The target is a putative prophage protein from Nostocales.

Target sequence: MIDCLTVARYFIIKAYQDGIEAEMTNMKVQKLLYYAQSLYLAMYDQQLFPEEIQAWRYGPVCPPAYRFYSEFEAKQLPIPSQESLSEISEDYKQLLEEVWEYFGGYHAYRLSDKLLCS

Starting nanobody, numbered sequentially along the chain: QVQLQESGGGLVQAGGSLRLSCAVSGSDDGIIYHGWYRQAPGKQREFVASIFPTGAIYYRDSVKGRFTISRDNAKNTVYLQMNSLKPEDTAVYYCNALEPFDFPSLGDGIYWGQGTQVTVSS

Computed backbone of the complex, before any changes:
């Protein structure tokens, strides 16, 4: 297992590397954390990170990560230290890369549309 | 809701081939993962193959070169082509899918089929 903040930093760093950091808000991080955890559960029947995902009004949230980034409100998140990427094992990197390739370039429209109350 | 139904299992001699199908019904435009798994009696369920919407495909090492996963979007079906079958491939084969949208609770978007028996005789 790796912690949810390490996963969040991976996605934020990828956004800066890909030139789409303006899209990286606390809300997008929460969606990416939810997708990464859900994918890992589907693949391995295990948690990727030990922190709980909770059902909030506007979608699934990982509370420790949400609180950590709450001071930025809805704004672009700052780039974390890139050294945190080097400590992720190769097995985790493969999964996180698939999540990023599929969801990382999605604008809030696609992700928000799927989270609308239906 | 997404529903999965496996078919194509059966009895085959070692060296033979089978093609498993996983028919997907219900709303499926949000599926981001398909996997094939297998479980032999008295053993834990193990990963066999997976396919992502990006086109990325992964295989268990022991089936590489013998099994091929594919998806036919027109038929909404995921396939597992199994060639050069060995007795150790004998198991119940399951497909699964992940549709994480619209499901705030973890795990609610994971769907499994009922399984199809594959038996490889020596």
């Amino acid at each position: 297992m790796i912690d949810c903040l390490t996963v969040a930093r991976y996605f934020i760093i990828k956004a800066y590397q890909d030139g789409i950091e303006a899209e990286m808000t606390n809300m997008k991080v929460q969606k990416l954390l939810y997708y990464a955890q859900s994918l890992y559960l589907a693949m391995y029947d295990q948690q990727l990170f030990p922190e709980e995902i909770q059902a909030w009004r506007y979608g699934p949230v990982c509370p420790p990560a949400y609180r950590f980034y709450s001071e930025f409100e809805a704004k672009q998140l700052p780039i974390p230290s890139q050294e945190s990427l080097s400590e992720i094992s190769e097995d985790y990197k493969q999964l996180l890369e698939e999540v990023w390739e599929y969801f990382g370039g999605y604008h809030a429209y696609r992700l928000s549309d799927k989270l609308l109350c239906s | 809701q997404v529903q999965l139904q496996e078919s194509g299992g059966g009895l085959v001699q070692a060296g033979g081939s089978l093609r498993l199908s996983c028919a997907v019904s219900g709303s499926d435009d949000g599926i981001i993962y398909h996997g094939w798994y297998r479980q032999a009696p008295g053993k834990q369920r193990e990963f066999v193959a997976s396919i992502f919407p990006t086109g990325a495909i992964y295989y268990r090492d022991s089936v590489k070169g013998r099994f091929t996963i594919s998806r036919d979007n027109a038929k909404n079906t995921v396939y597992l082509q199994m060639n050069s079958l060995k007795p150790e491939d004998t198991a119940v084969y399951y497909c699964n899918a992940l549709e994480p949208f619209d499901f705030p609770s973890l795990g609610d978007g994971i769907y499994w089929g009922q399984g199809t028996q594959v038996t490889v005789s020596s």

Nothing was measured in the lab: all structures and effects on binding here are a model's predictions.

The first mutant, Leu98Val + Pro100Met, was predicted to bind far more weakly than the starting design. In the nanobody's CDR3 loop, Leu98 had rested on the target's helical Ser38, Leu39 and Ala42, while Pro100 touched target Tyr34 and Tyr35 and hydrogen-bonded to Tyr34 through its backbone. The mutant had no reliable docking position. Valine's shorter reach or the loss of proline's stiffness could be responsible.

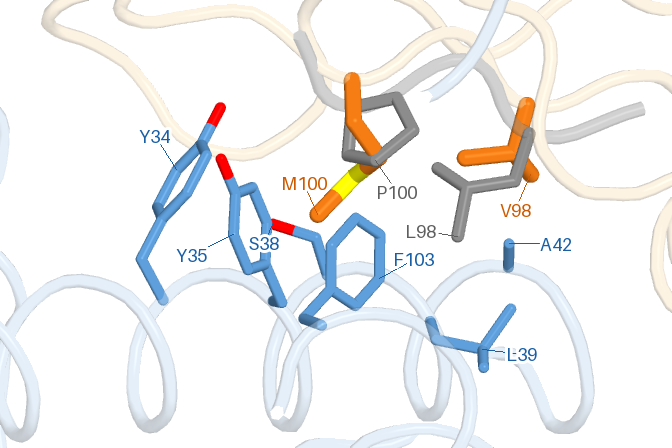
Leu98Val + Pro100Met near target Tyr34, Tyr35, Ser38, Leu39 and Ala42, with old side chains in gray, new ones in orange and target residues in blue. Only one of the repeated predictions is pictured each time, with dashes for its possible hydrogen bonds; the discussion ignores those that don't recur across predictions.

With Leu98Asp + Pro104Glu, both in CDR3, computed binding went down steeply, and the model could not place the nanobody with confidence. Pro104 had only grazed target Tyr34, Ala55 and Pro60. Putting a charge against Leu98's uncharged patch was probably costly, since aspartate must shed water to sit there, though losing the proline may also have mattered.

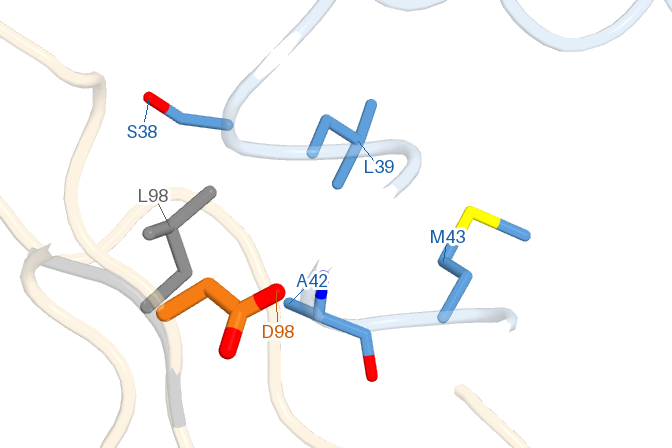
Leu98Asp overlaid on the earlier pose, beside target Ser38, Leu39, Ala42 and Met43.

Phe52Tyr + Pro53Ile, in CDR2, lowered predicted affinity. Phe52 had lain against target Leu39, Met43 and Glu98, and Pro53 against target Tyr102; afterward the pose was uncertain. Tyrosine's hydroxyl may fit poorly in that largely greasy spot, or the branched isoleucine may have crowded its neighbors.

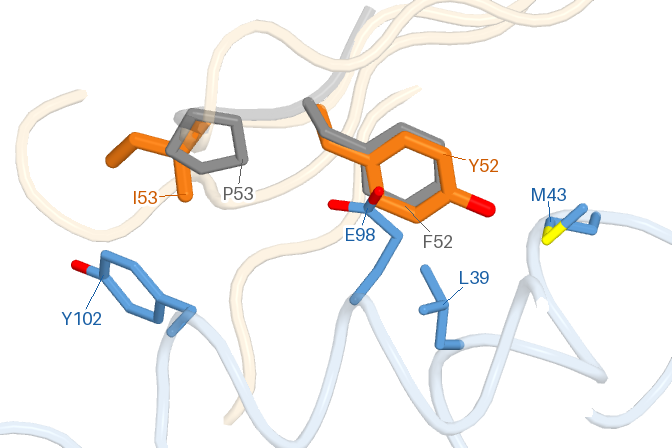
Phe52Tyr + Pro53Ile with target Leu39, Met43, Glu98 and Tyr102.

The modelled interface deteriorated badly with Tyr33Thr + Leu106Ile, leaving no trustworthy pose. Tyr33 in CDR1 had covered target Leu39 and Met43, and Leu106 in CDR3 had touched target Gln37, Ser38 and Leu41. Threonine is too small to replace an aromatic ring's surface, a plausible explanation, although isoleucine's different branching could have contributed.

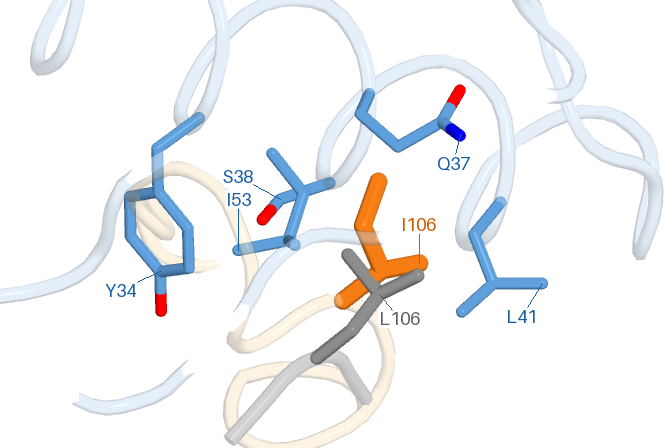
Leu106Ile superimposed on the earlier pose, near target Tyr34, Gln37, Ser38, Leu41 and Ile53.

Ile110Met alone made the nanobody much less likely to bind, by the model. This CDR3 isoleucine had sat against target Leu41 and Ala42, and with methionine no clear binding mode emerged. Both residues are hydrophobic, so the position seemed to need isoleucine's compact, branched shape as well.

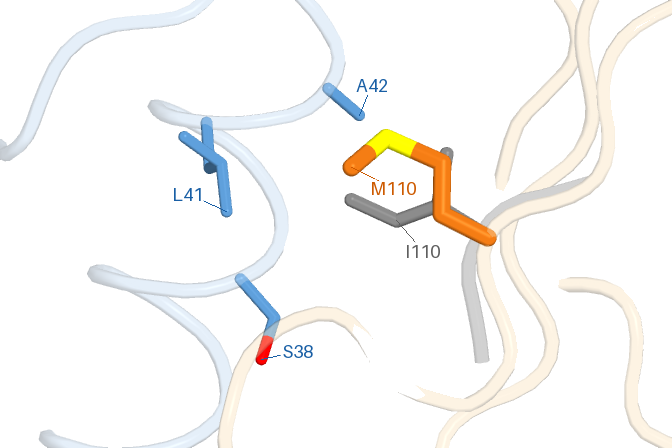
Ile110Met beside target Ser38, Leu41 and Ala42.

For Tyr58Ser + Ile110Tyr, predicted affinity decreased sharply, again without a dependable pose. Tyr58 in CDR2 had leaned on target Gln94 and Glu98 and hydrogen-bonded to the glutamate. Serine removed that ring, while tyrosine put a bulky one where Ile110 had met target Leu41 and Ala42. Either could have done the damage.

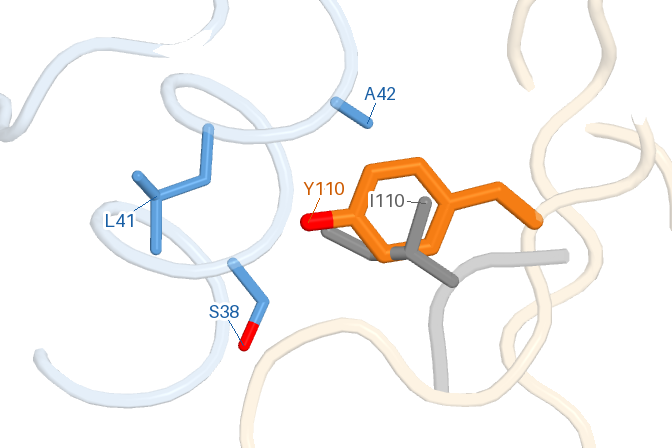
Ile110Tyr next to target Ser38, Leu41 and Ala42.

Leu98His + Phe101Arg was predicted to bind much more weakly, and its placement was unresolved. Both swaps made hydrophobic CDR3 residues more polar: Leu98 on the target's Ser38, Leu39 and Ala42, and Phe101 on its Tyr35, Phe103 and Lys114. Histidine may suit the first patch poorly, and arginine could have been repelled by the lysine.

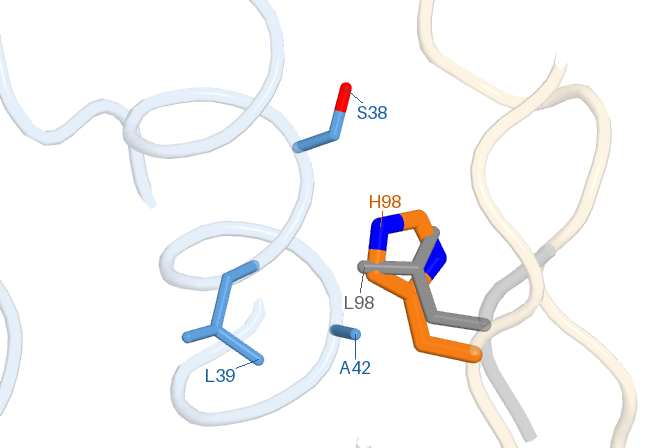
Leu98His with target Ser38, Leu39 and Ala42.

With Asp108Tyr, the modelled interface improved, and this mutant became the best design so far. The CDR3 aspartate had made no lasting contact, whereas tyrosine nestled against target Tyr34, Gln37, Ser38, Leu41 and Ile53. The pose shifted, and the nanobody's Leu106 gave up target Gln37, Ser38 and Leu41. Its framework Phe47 gained target Met43, its Pro53 gained target Leu39, and its Phe103 gained target Gly59. The large ring apparently covered this uncharged surface better than Leu106 had.

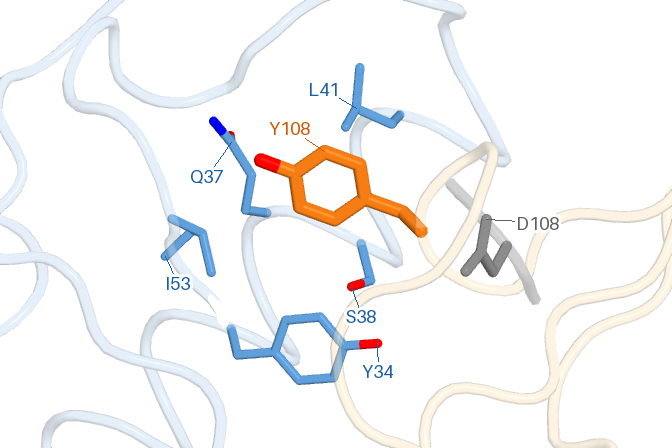
Asp108Tyr among target Tyr34, Gln37, Ser38, Leu41 and Ile53.

Adding Thr54Ser + Leu106Phe to that design sent computed binding down. In CDR2, serine kept Thr54's hydrogen bond to target Glu98 but lost its packing against Glu98, Glu101 and Tyr102. Phe106 reached target Tyr34, Tyr35, Gly59 and Pro60, where leucine had held no stable contact. The nanobody also moved, pulling its Tyr33 off target Leu39 and Ala42 and breaking the hydrogen bond from its framework Tyr37 to the Ala42 backbone. Those losses seemed to outweigh the new contacts.

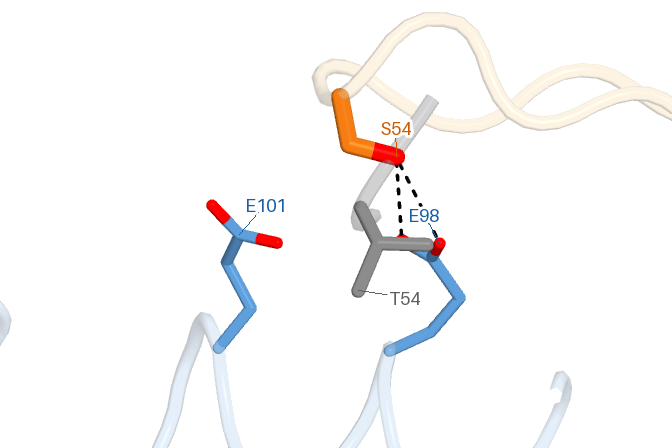
Thr54Ser near target Glu98 and Glu101, with the old binder overlaid on the new pose.

Ala56Ser + Leu106Phe, also built on the Asp108Tyr design, was predicted to bind more tightly and became the best design so far. Ala56 in CDR2 had only brushed target Glu98, while serine's hydroxyl hydrogen-bonded to it. Phe106, like the leucine before it, had no consistent target contact here. Elsewhere, the backbone hydrogen bond to target Tyr34 passed from the nanobody's Pro100 to Phe101, and its Phe52 and Leu98 lost target Leu39 and Ala42, respectively. The serine's bond is an appealing explanation, but neither swap was tested alone.

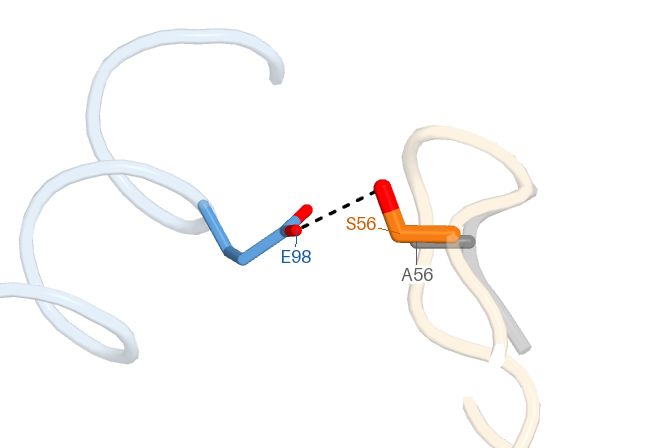
Ala56Ser beside target Glu98.

Predicted affinity fell a long way with Thr54His + Asn96Tyr, and the model settled on no convincing pose. Thr54 had hydrogen-bonded to target Glu98 and touched Glu101 and Tyr102, while Asn96 in CDR3 had bonded to the backbone of target Ala42. Rings may simply have been too large for sites where small polar residues approached the helices closely.

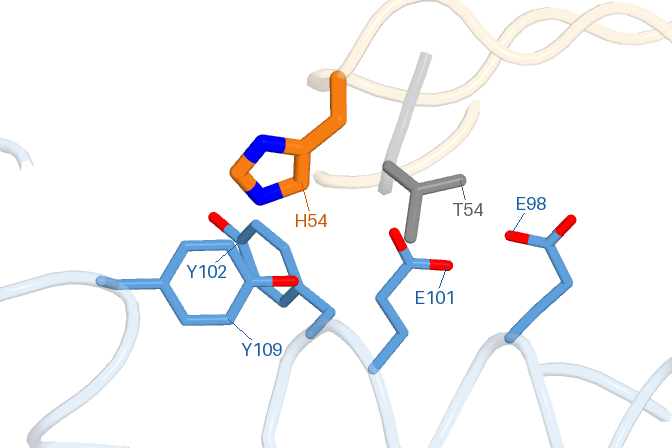
Thr54His laid over the earlier pose, with target Glu98, Glu101, Tyr102 and Tyr109.

Leu98Arg + Pro100Gly was far less likely to bind, by the model, and could not be docked reliably. Leu98 had been touching target Ser38 and Leu39, and Pro100 target Tyr35. Arginine brought bulk and charge to an uncharged patch, and glycine probably loosened the loop. Valine, aspartate, histidine and arginine had now all fared poorly at nanobody position 98, though always alongside another swap.

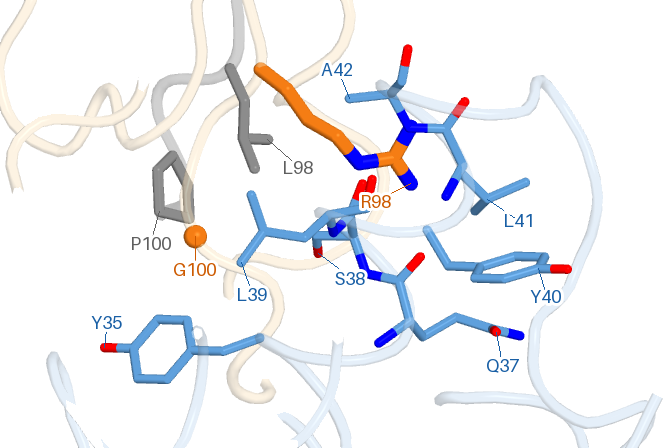
Leu98Arg + Pro100Gly overlaid on the earlier pose, near target Tyr35, Ser38, Leu39 and Ala42.

Computed binding went down with Ile32Leu in CDR1. Isoleucine had touched target Phe103, and leucine reached both Phe103 and Tyr102. The nanobody's Phe52 regained target Leu39 but lost Leu95, while its Phe47 left target Met43 and its Pro53 left Leu39. A local gain seemed to come at the expense of the surrounding fit.

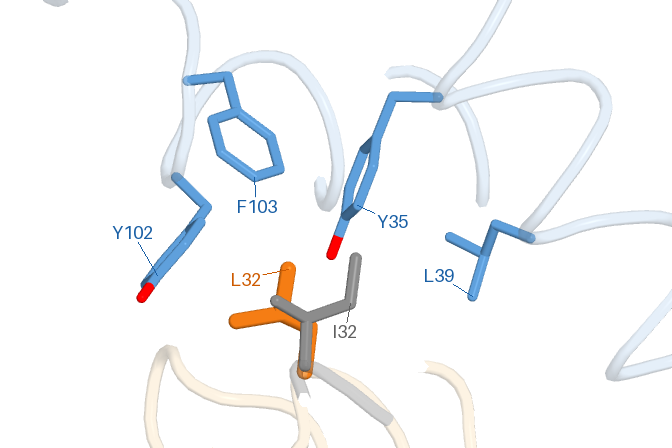
Ile32Leu with target Tyr35, Leu39, Tyr102 and Phe103.

Thr54Ser on its own caused a large decrease in predicted affinity. The hydrogen bond to target Glu98 survived, but the packing against Glu101 and Tyr102 disappeared. As in the earlier mutant with this swap, the pose slid, the nanobody's Tyr33 left target Leu39 and Ala42, and its Tyr37 lost the bond to the Ala42 backbone. New contacts with target Tyr102, Tyr44 and Ala42 did not compensate. Threonine's methyl group, the only difference, probably helped seat the whole nanobody.

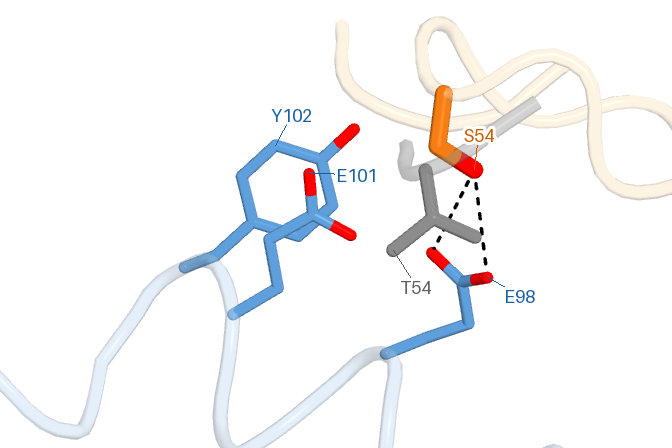
Thr54Ser beside target Glu98, Glu101 and Tyr102, with the old binder superimposed on the new pose.

Pro53Ser + Tyr58Phe increased predicted affinity and took over as the best design so far, in a different pose. Pro53 had rested on target Leu39 and Tyr102; serine instead hydrogen-bonded to Tyr102 through both backbone and side chain, which proline cannot do. Tyr58 had touched target Gln94 and Glu98. Phenylalanine gave up the hydrogen bond to Glu98 but kept both contacts and added Met43 and Leu95, hydrophobic partners that plausibly suit a ring without a hydroxyl. The gain belonged to the pair of swaps.

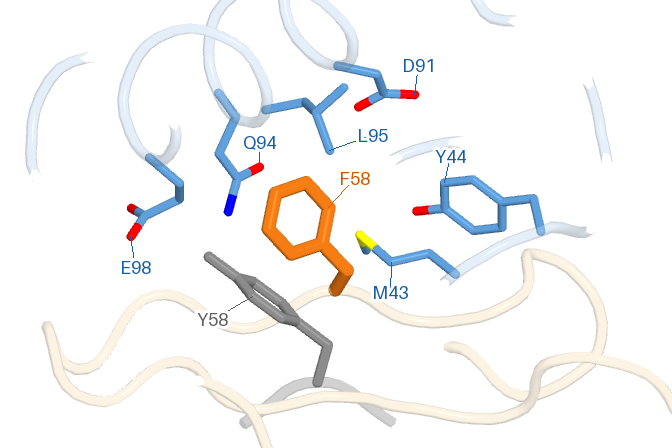
Tyr58Phe among target Met43, Tyr44, Asp91, Gln94, Leu95 and Glu98.

Against that design, the modelled interface deteriorated greatly with Phe52Tyr + Phe106Leu. Tyr52 kept target Leu39 and Glu98 but lost Met43. Phe106 had by now settled against target Lys31, Tyr34, Tyr35 and Pro60, and leucine held none of them. The pose shifted, and the nanobody's Ile32 and Ser53 lost their hydrogen bonds to target Tyr102. Both phenylalanines may have supported this arrangement, though their effects could not be separated.

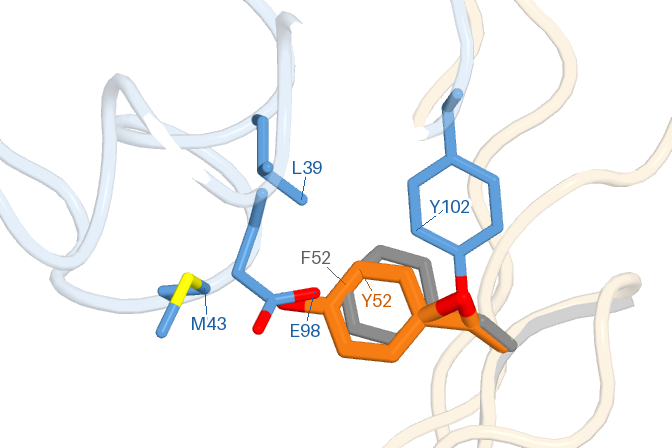
Phe52Tyr near target Leu39, Met43, Glu98 and Tyr102, with the old binder laid over the new pose.

Asp29Phe + Asp102Ile was predicted to bind far more weakly and adopted another pose. Asp29 in CDR1 had only skimmed target Ser112 and Leu115, and phenylalanine found no stable partner. Asp102 in CDR3 had formed a salt bridge with target Lys31, which isoleucine traded for a backbone hydrogen bond to target Tyr34. Losing the charge pair was a likely cost, with no new hydrophobic packing at either position to offset it.

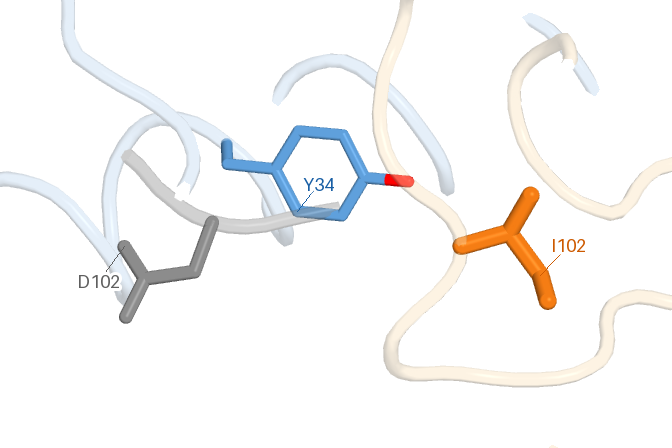
Asp102Ile beside target Tyr34, with the old binder overlaid on the new pose.

The best design overall carried Pro53Ser + Ala56Ser + Tyr58Phe + Leu106Phe + Asp108Tyr. Its modelled interface was confident and greatly improved over the start.

Final sequence: QVQLQESGGGLVQAGGSLRLSCAVSGSDDGIIYHGWYRQAPGKQREFVASIFSTGSIFYRDSVKGRFTISRDNAKNTVYLQMNSLKPEDTAVYYCNALEPFDFPSFGYGIYWGQGTQVTVSS

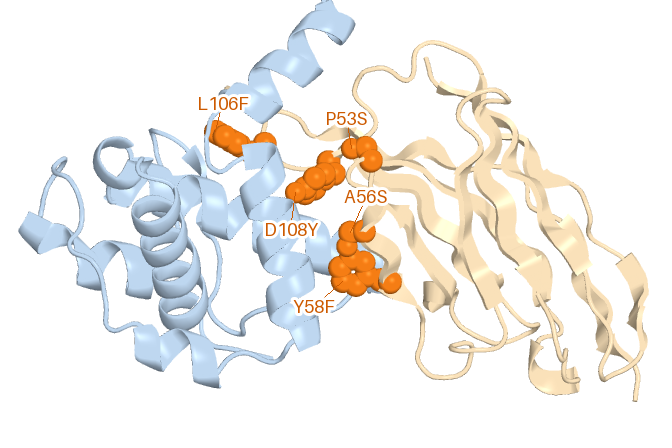
The final complex, with the target in pale blue, the nanobody in pale orange and side chains that differ from the start as orange spheres.

Taken together, the predictions favored a nanobody that covers the target's helical Leu39, Ala42 and Met43 with hydrophobic side chains. In the final design, Tyr33, Tyr37, Phe52, Phe58 and Leu98 did that job. CDR3 extended the cover with aromatic rings: Tyr108, the only swap to help on its own, ended up on target Tyr35, Ser38, Leu39 and Phe103, with Phe106 on target Lys31, Tyr34, Tyr35 and Pro60. An acidic residue at nanobody position 102 complemented target Lys31.

Along the target helix bearing Gln94, Glu98 and Tyr102, the predictions favored small hydrogen-bonding residues in CDR2: serine at 53 and 56, and threonine at 54, where the methyl group appeared to matter as well as the hydroxyl.

The clearest things to avoid were the seemingly conservative Thr54Ser, Ile110Met and Ile32Leu, each of which lowered predicted affinity by itself. Paired swaps also argued, less directly, against replacing Leu98 or Pro100, adding a hydroxyl to Phe52, shrinking the rings at 33 and 58, and putting bulky side chains at 54 or 96.